A nanobody against a cysteine methyltransferase

A glutamate projects from a surface loop of the target, a cysteine methyltransferase from the Terrabacteria group. Beside it, two helices present further acidic side chains among small nonpolar ones. The binder addressing this surface is a nanobody. All structures and binding outcomes here are computed, and none has been tested by experiment.

Target sequence: MRNTPDFEEAVLEVLDGLPEGEVISYGELAAAAGYRGAARAVGNLLRATVRPAPWWRVIRADGRLAAPDSGRQAKKLREEGVAVEGDRVVLR

Starting nanobody: QLQLQESGPGLVKPSETLSLTCTVSGGSIGSRSFSWGWIRQPPGKGLEWIGHINHDGRTKYNPSLENRVTISVDTSKNQFSLKLSSVTAADTAVYYCARHVQNVPRLFNRMFYYRGQGTLVTVSS

In silico complex, binder last:
Amino acid sequence: MRNTPDFEEAVLEVLDGLPEGEVISYGELAAAAGYRGAARAVGNLLRATVRPAPWWRVIRADGRLAAPDSGRQAKKLREEGVAVEGDRVVLR
Amino acid sequence: QLQLQESGPGLVKPSETLSLTCTVSGGSIGSRSFSWGWIRQPPGKGLEWIGHINHDGRTKYNPSLENRVTISVDTSKNQFSLKLSSVTAADTAVYYCARHVQNVPRLFNRMFYYRGQGTLVTVSS
Repeated sequence: MRNTPDFEEAVLEVLDGLPEGEVISYGELAAAAGYRGAARAVGNLLRATVRPAPWWRVIRADGRLAAPDSGRQAKKLREEGVAVEGDRVVLR
Repeated sequence: QLQLQESGPGLVKPSETLSLTCTVSGGSIGSRSFSWGWIRQPPGKGLEWIGHINHDGRTKYNPSLENRVTISVDTSKNQFSLKLSSVTAADTAVYYCARHVQNVPRLFNRMFYYRGQGTLVTVSS
């Protein structure tokens, strides 16, 4: 039941709980929320939700930025001290 | 928003048990997405992970300390605790409680991100 109120609440709780300057992949966010393997459902949820969330902290597993407006995502990440080179977060 | 506050005695005698409590506000200790842990920093040294407890009560401890460590949770008070038995001067450190994200191995070493202000515990006769 990947697109239910329980799923949305769990995903947003993890995302809202990440500190400034921390990033997470779609798959990692799904796993942390207790829905391992639900990366696509997380992406669908984040596109559909009307609830405010730090969406810019969610990236692809390979470190690439996911949003169509990757410039805006990169800007928000850099404001939080995250190193972004091109369309990729520099993970440490 | 989320706040973690350590409390407990700042002075403990050798061979006795160090006991600390972490009070959590701005978040639920019962969340399945997080675990709750203790770290410490001895004077002039780096941070050392002590252990953590999950929402379901399961614990994991640093192998170097595991025979002396107990971490427990009291969900009714939104608190978790540390007991470290048989202390020596080597256990003198600043102790921090912390939260970290579960089920993400890459983030395990980042548990330090959400930690309390720390409390100095001195082991001395």

Residues are numbered sequentially along each chain, not by an antibody convention. In the starting binder's CDR1, Ser31 and Phe34 meet target Glu13. In CDR3, Asn103 and Val104 lie against the target helix bearing Glu28, Ala31 and Ala32, while Arg106, Leu107 and Arg110 reach the target loop from Glu22 to Ile24. Each mutant is built from, and compared with, the best design so far, called the template.

The first mutant carries p.Gln102Asn in CDR3, where the glutamine only grazes target Ala32. With this mutation, binding is predicted to improve, and the mutant becomes the template. The shorter amide also just grazes Ala32, so the contacts do not explain the gain.

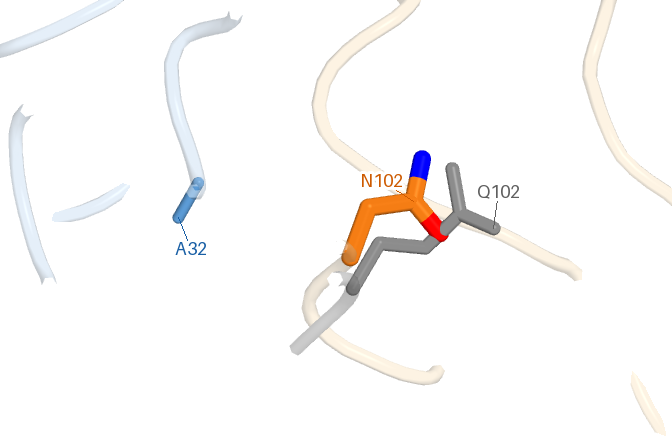
The p.Gln102Asn mutation beside target Ala32, with the old side chain in gray, the new one in orange and target residues in blue. Dashes in these pictures mark polar contacts in a single prediction; only those that persist from model to model count as bonds in the text.

Two CDR3 mutations come together in p.Asn102Asp and p.Tyr113Gln. In the template, Asn102 brushes target Ala32, and Tyr113 brushes target Glu22. The pair is detrimental to predicted binding and is dropped. Both new residues keep those faint contacts, but binder Ser33 loses its hydrogen bond to the Ala32 backbone. Added negative charge near an acidic surface may be responsible, although this mutant cannot separate the two changes.

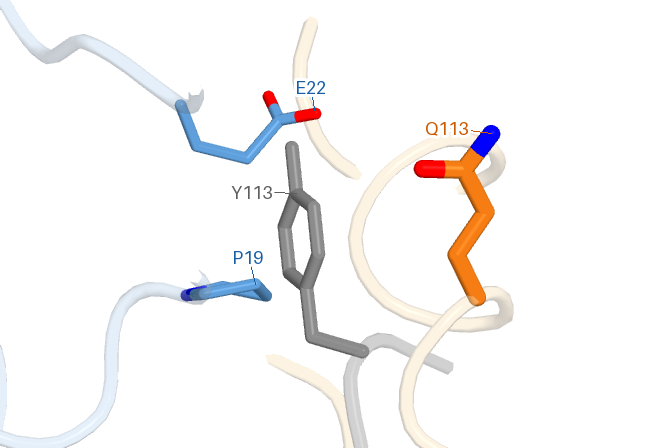
The p.Tyr113Gln mutation with target Pro19 and Glu22.

The next mutant combines p.Ser33Val in CDR1 with p.Arg99Ser in CDR3. Ser33 hydrogen-bonds to the backbone of target Ala32, while Arg99 rests on target Gly17 and bonds to its backbone. Bearing both mutations, the nanobody is predicted to bind more strongly, and both are kept. Ser99 makes no steady contact, but Val33 nestles against target Ala10, Glu13 and Val14. Binder Phe34 now reaches Gly17, and binder Val101 settles on Val14 and Ala32. Nonpolar packing plausibly outweighs the lost hydrogen bonds, though neither mutation can be credited alone.

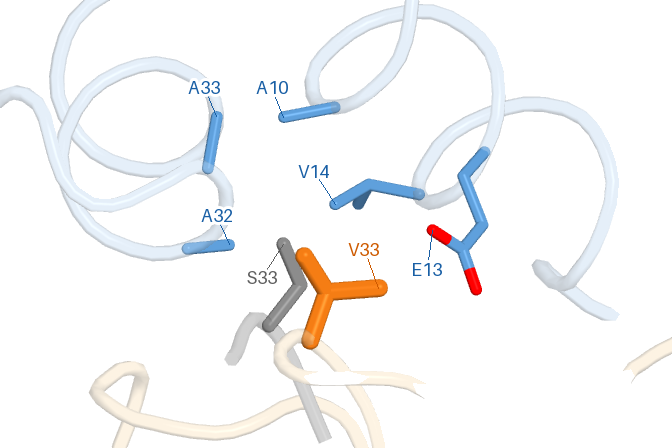
The p.Ser33Val mutation with target Ala10, Glu13, Val14, Ala32 and Ala33.

Now p.Asn102Asp is made alone, again replacing an amide that skims target Ala32. In modelled binding, this mutant falls far short of the template. No reliable bound arrangement emerges. Aspartate is nearly the same size as asparagine, so its charge is the likely problem, perhaps through repulsion from the target's glutamates.

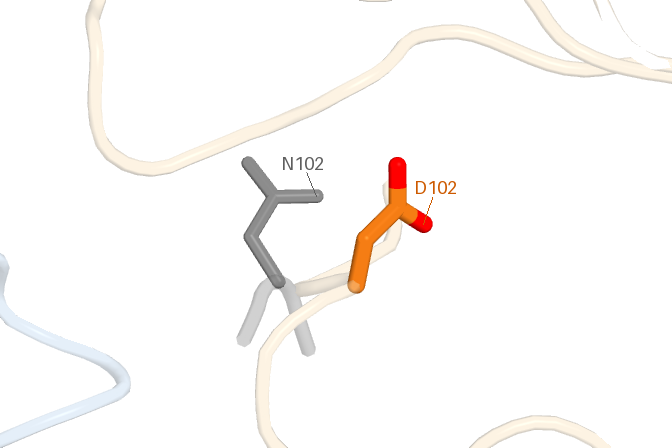
The p.Asn102Asp mutation, with no target residue near enough to be drawn.

The mutations p.Asn103Leu and p.Val104Pro alter CDR3 neighbors. Asn103 hydrogen-bonds to the backbone of target Ala31, and Val104 lies against target Glu28 and Ala32. If both were made, binding would be expected to suffer severely, so the template stands. The mutant cannot be placed on the target with confidence. Leucine has no side-chain group for hydrogen bonding and proline restricts the loop's backbone; either could spoil the fit.

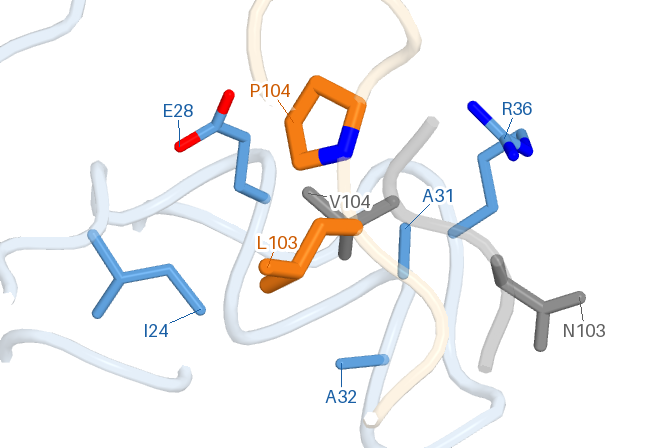
The p.Asn103Leu and p.Val104Pro mutations, overlaid on the template's pose, with target Ile24, Glu28, Ala31, Ala32 and Arg36.

With p.Val104Ile, the side chain lying on target Glu28 and Ala32 grows by one carbon. For predicted binding, the mutation is highly detrimental and is discarded. Isoleucine keeps both partners, but binder Val101 leaves target Ala32, binder Asn103 loses its bond to target Ala31, and binder Leu107 leaves target Ile24. The extra bulk seems to lever the surrounding loop away.

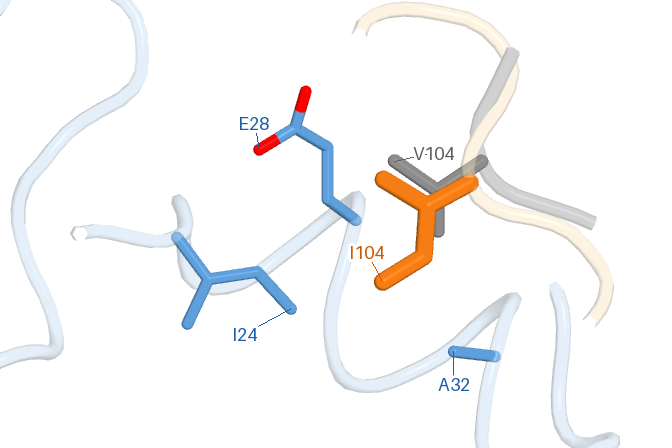
The p.Val104Ile mutation with target Ile24, Glu28 and Ala32.

In CDR1, p.Val33Gln replaces the valine seated against target Ala10, Glu13 and Val14. Bearing glutamine, the nanobody is predicted to bind far less strongly, and valine stays. Gln33 retains only Val14, binder Val101 loses its packing, and the bond from binder Asn103 to target Ala31 disappears. A longer, polar side chain probably suits this tight, largely nonpolar patch poorly.

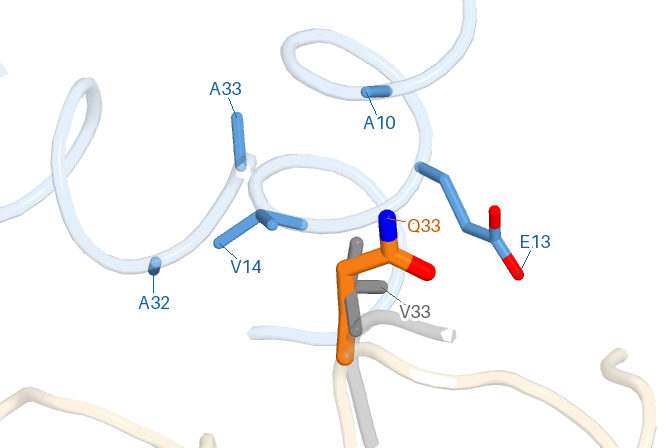
The p.Val33Gln mutation with target Ala10, Glu13, Val14, Ala32 and Ala33.

On its own, p.Asn103Leu exchanges the amide bonded to the backbone of target Ala31 for a hydrocarbon of similar size. The mutant's computed binding greatly underperforms the template's. No dependable complex is found, even without the neighboring proline, which suggests that the hydrogen bond helps anchor CDR3.

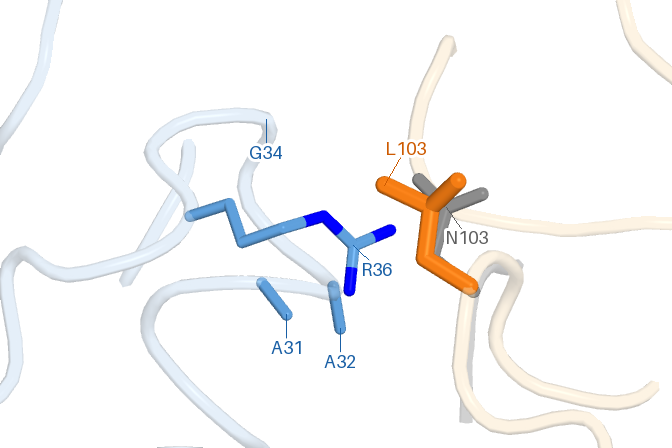
The p.Asn103Leu mutation with target Ala31, Ala32, Gly34 and Arg36.

Further along CDR3, p.Arg110Thr replaces an arginine that lies against target Glu22 and forms a salt bridge with it. If this change were made, binding would be expected to weaken greatly, so arginine is retained. Threonine scarcely reaches Glu22. It is short and uncharged, making loss of the ion pair the likely cause.

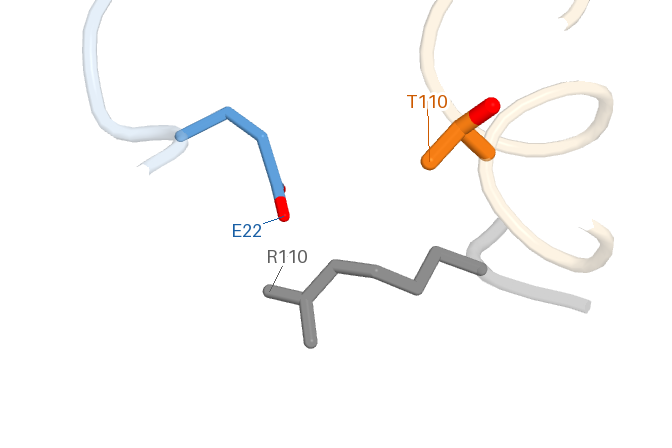
The p.Arg110Thr mutation with target Glu22, the template overlaid on the mutant's pose.

The mutation p.Val101His changes the CDR3 valine that touches target Val14 and Ala32, one on each helix. It is strongly detrimental to modelled binding and is not kept. The mutant has no trustworthy docked position. A larger, polar ring probably cannot occupy the nonpolar space between the helices.

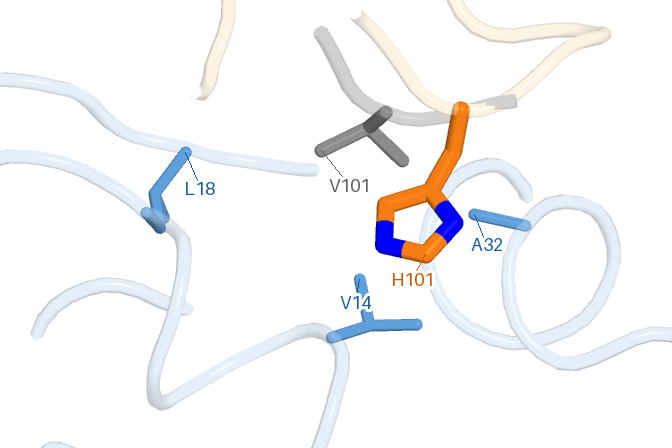
The p.Val101His mutation with target Val14, Leu18 and Ala32.

With p.Asn103Phe, an aromatic ring takes the place of the amide bonded to target Ala31. The nanobody bearing it is predicted to bind much less strongly, and the template is unchanged. As with leucine, no convincing complex forms in the model. The two replacements differ in size but both lack a polar group, again pointing to the hydrogen bond.

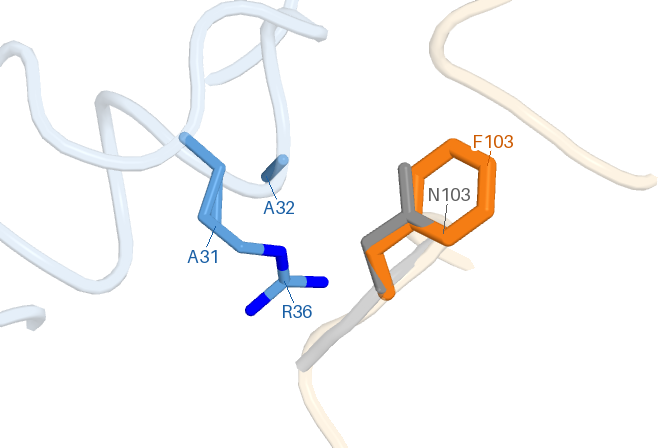
The p.Asn103Phe mutation with target Ala31, Ala32 and Arg36.

Back in CDR1, p.Val33Trp enlarges the residue resting on target Ala10, Glu13 and Val14. This mutant's predicted binding lies far below the template's. Tryptophan keeps those partners, adds target Ala33 and hydrogen-bonds to Glu13. However, binder Phe34 loses Glu13, and binder Val101 loses Val14 and Ala32. The large ring apparently gains its own contacts by displacing its neighbors.

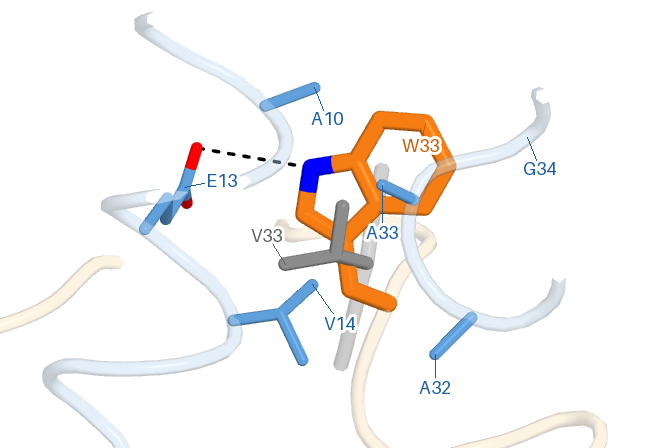
The p.Val33Trp mutation with target Ala10, Glu13, Val14, Ala32, Ala33 and Gly34.

At the base of CDR3, p.Ser99Tyr replaces a serine with no lasting target contact. With this mutation, binding is expected to improve, and the mutant becomes the template. Tyrosine hydrogen-bonds to the backbone of target Gly17, although binder Val101 slips off target Val14. The gain likely comes from reach: tyrosine spans a gap that serine cannot, recovering the kind of bond the starting arginine makes.

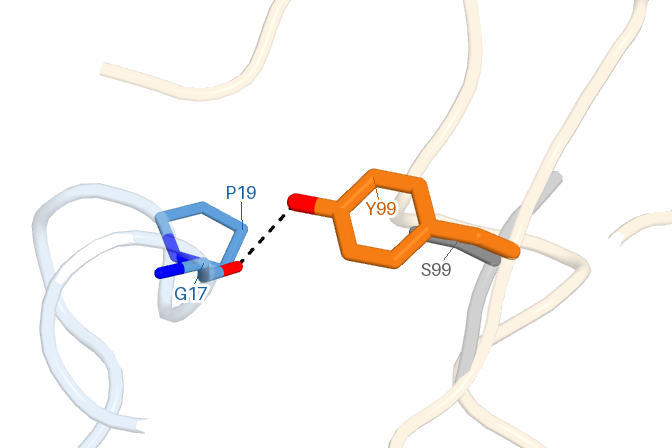
The p.Ser99Tyr mutation with target Gly17 and Pro19.

The pair p.Arg106Leu and p.Arg110Pro changes two CDR3 arginines. Arg106 bonds to the backbone of target Val23 and forms a salt bridge with target Glu28, while Arg110 pairs with target Glu22. Together the mutations are very detrimental to computed binding, and neither is kept. The model finds no secure placement. Losing positive charge at an acidic site is a likely reason, and proline may also distort the loop.

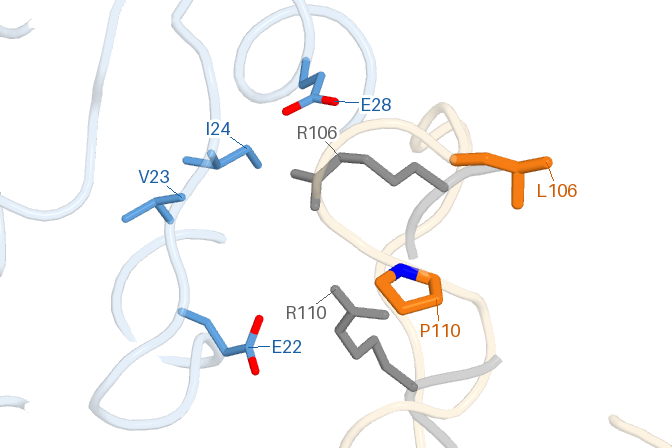
The p.Arg106Leu and p.Arg110Pro mutations with target Glu22, Val23, Ile24 and Glu28.

The single mutation p.Arg106Tyr replaces just the arginine linking target Val23 and Glu28. Bearing tyrosine, the nanobody is predicted to bind far more weakly, so the template stands. Tyr106 merely brushes Glu28, and binder Arg110 no longer lies against target Glu22. New packing of binder Phe34 on target Val14 and binder Tyr114 on target Leu18 seemingly cannot replace the lost salt bridge and backbone bond.

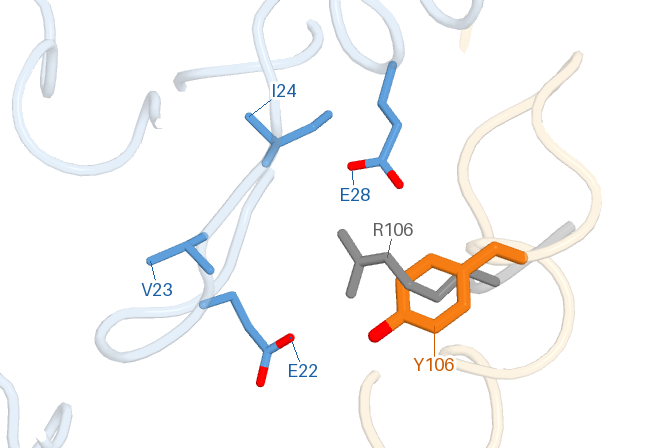
The p.Arg106Tyr mutation with target Glu22, Val23, Ile24 and Glu28.

Another mutant joins p.Ser31His with p.Arg106Lys. Ser31 hydrogen-bonds to target Glu13, and Arg106 holds target Val23 and Glu28. Its modelled binding trails the template's by a wide margin, and no reliable complex is obtained. Lysine keeps the charge but lacks the branched guanidinium group that may let arginine serve both partners. The histidine could equally be responsible.

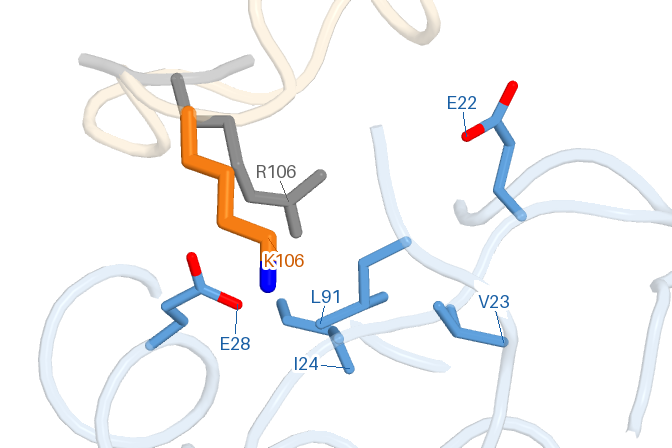
The p.Arg106Lys mutation with target Glu22, Val23, Ile24, Glu28 and Leu91.

In CDR1, p.Ser28Asp alters a serine that makes no consistent contact with the target. If it were made, binding would be expected to stay about the same, and the template keeps serine. Aspartate likewise finds no partner. Negative charge appears tolerable here, unlike at binder position 102, presumably because it lies outside the interface.

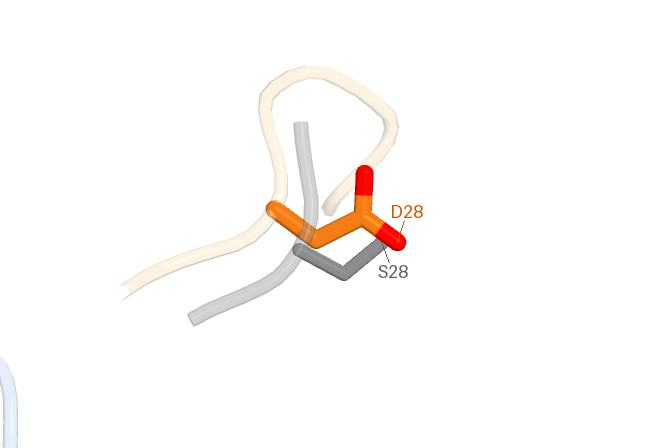
The p.Ser28Asp mutation, with no target residue near enough to be drawn.

Near the end of CDR3, p.Tyr113Gly removes a ring that has no steady target contact in the current template. For predicted binding, the mutation is beneficial and is carried forward. Glycine only grazes target Pro19, but binder Phe34 gains target Val14 and binder Leu107 gains target Glu22. The benefit is probably indirect, with less bulk or a freer backbone letting the loops settle.

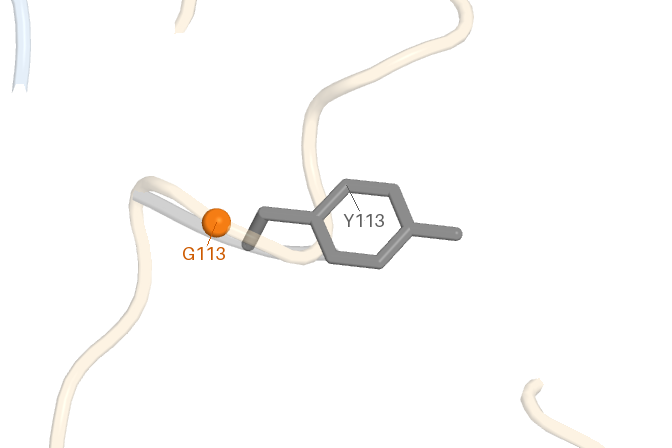
The p.Tyr113Gly mutation, with no target residue near enough to be drawn.

This last mutant is the best design, and its predicted binding is far better than that of the start. It carries p.Ser33Val, p.Arg99Tyr, p.Gln102Asn and p.Tyr113Gly. In its confidently modelled interface, binder Val101 again touches both target Val14 and Ala32, binder Tyr114 covers target Pro19 and Glu22, and framework Leu2 meets target Gly17.

Final nanobody: QLQLQESGPGLVKPSETLSLTCTVSGGSIGSRVFSWGWIRQPPGKGLEWIGHINHDGRTKYNPSLENRVTISVDTSKNQFSLKLSSVTAADTAVYYCAYHVNNVPRLFNRMFGYRGQGTLVTVSS

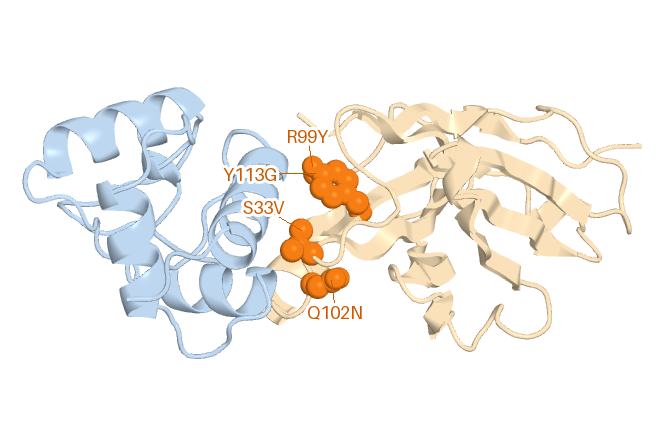
The final complex, with the target in pale blue, the binder in pale orange and side chains that differ from the start as orange spheres.

For this target, the predictions favor a binder that pairs with the glutamates and fits closely against the helices. Arginines at binder positions 106 and 110 supply salt bridges to target Glu28 and Glu22. Asparagine at 103 and tyrosine at 99 supply hydrogen bonds to the target backbone at Ala31 and Gly17. Compact valines suit binder positions 33, 101 and 104, while at the margins a short neutral amide is preferred at 102 and glycine over tyrosine at 113. The predictions argue against enlarging those valines, making 103 nonpolar, placing an acid at 102 or giving up either arginine.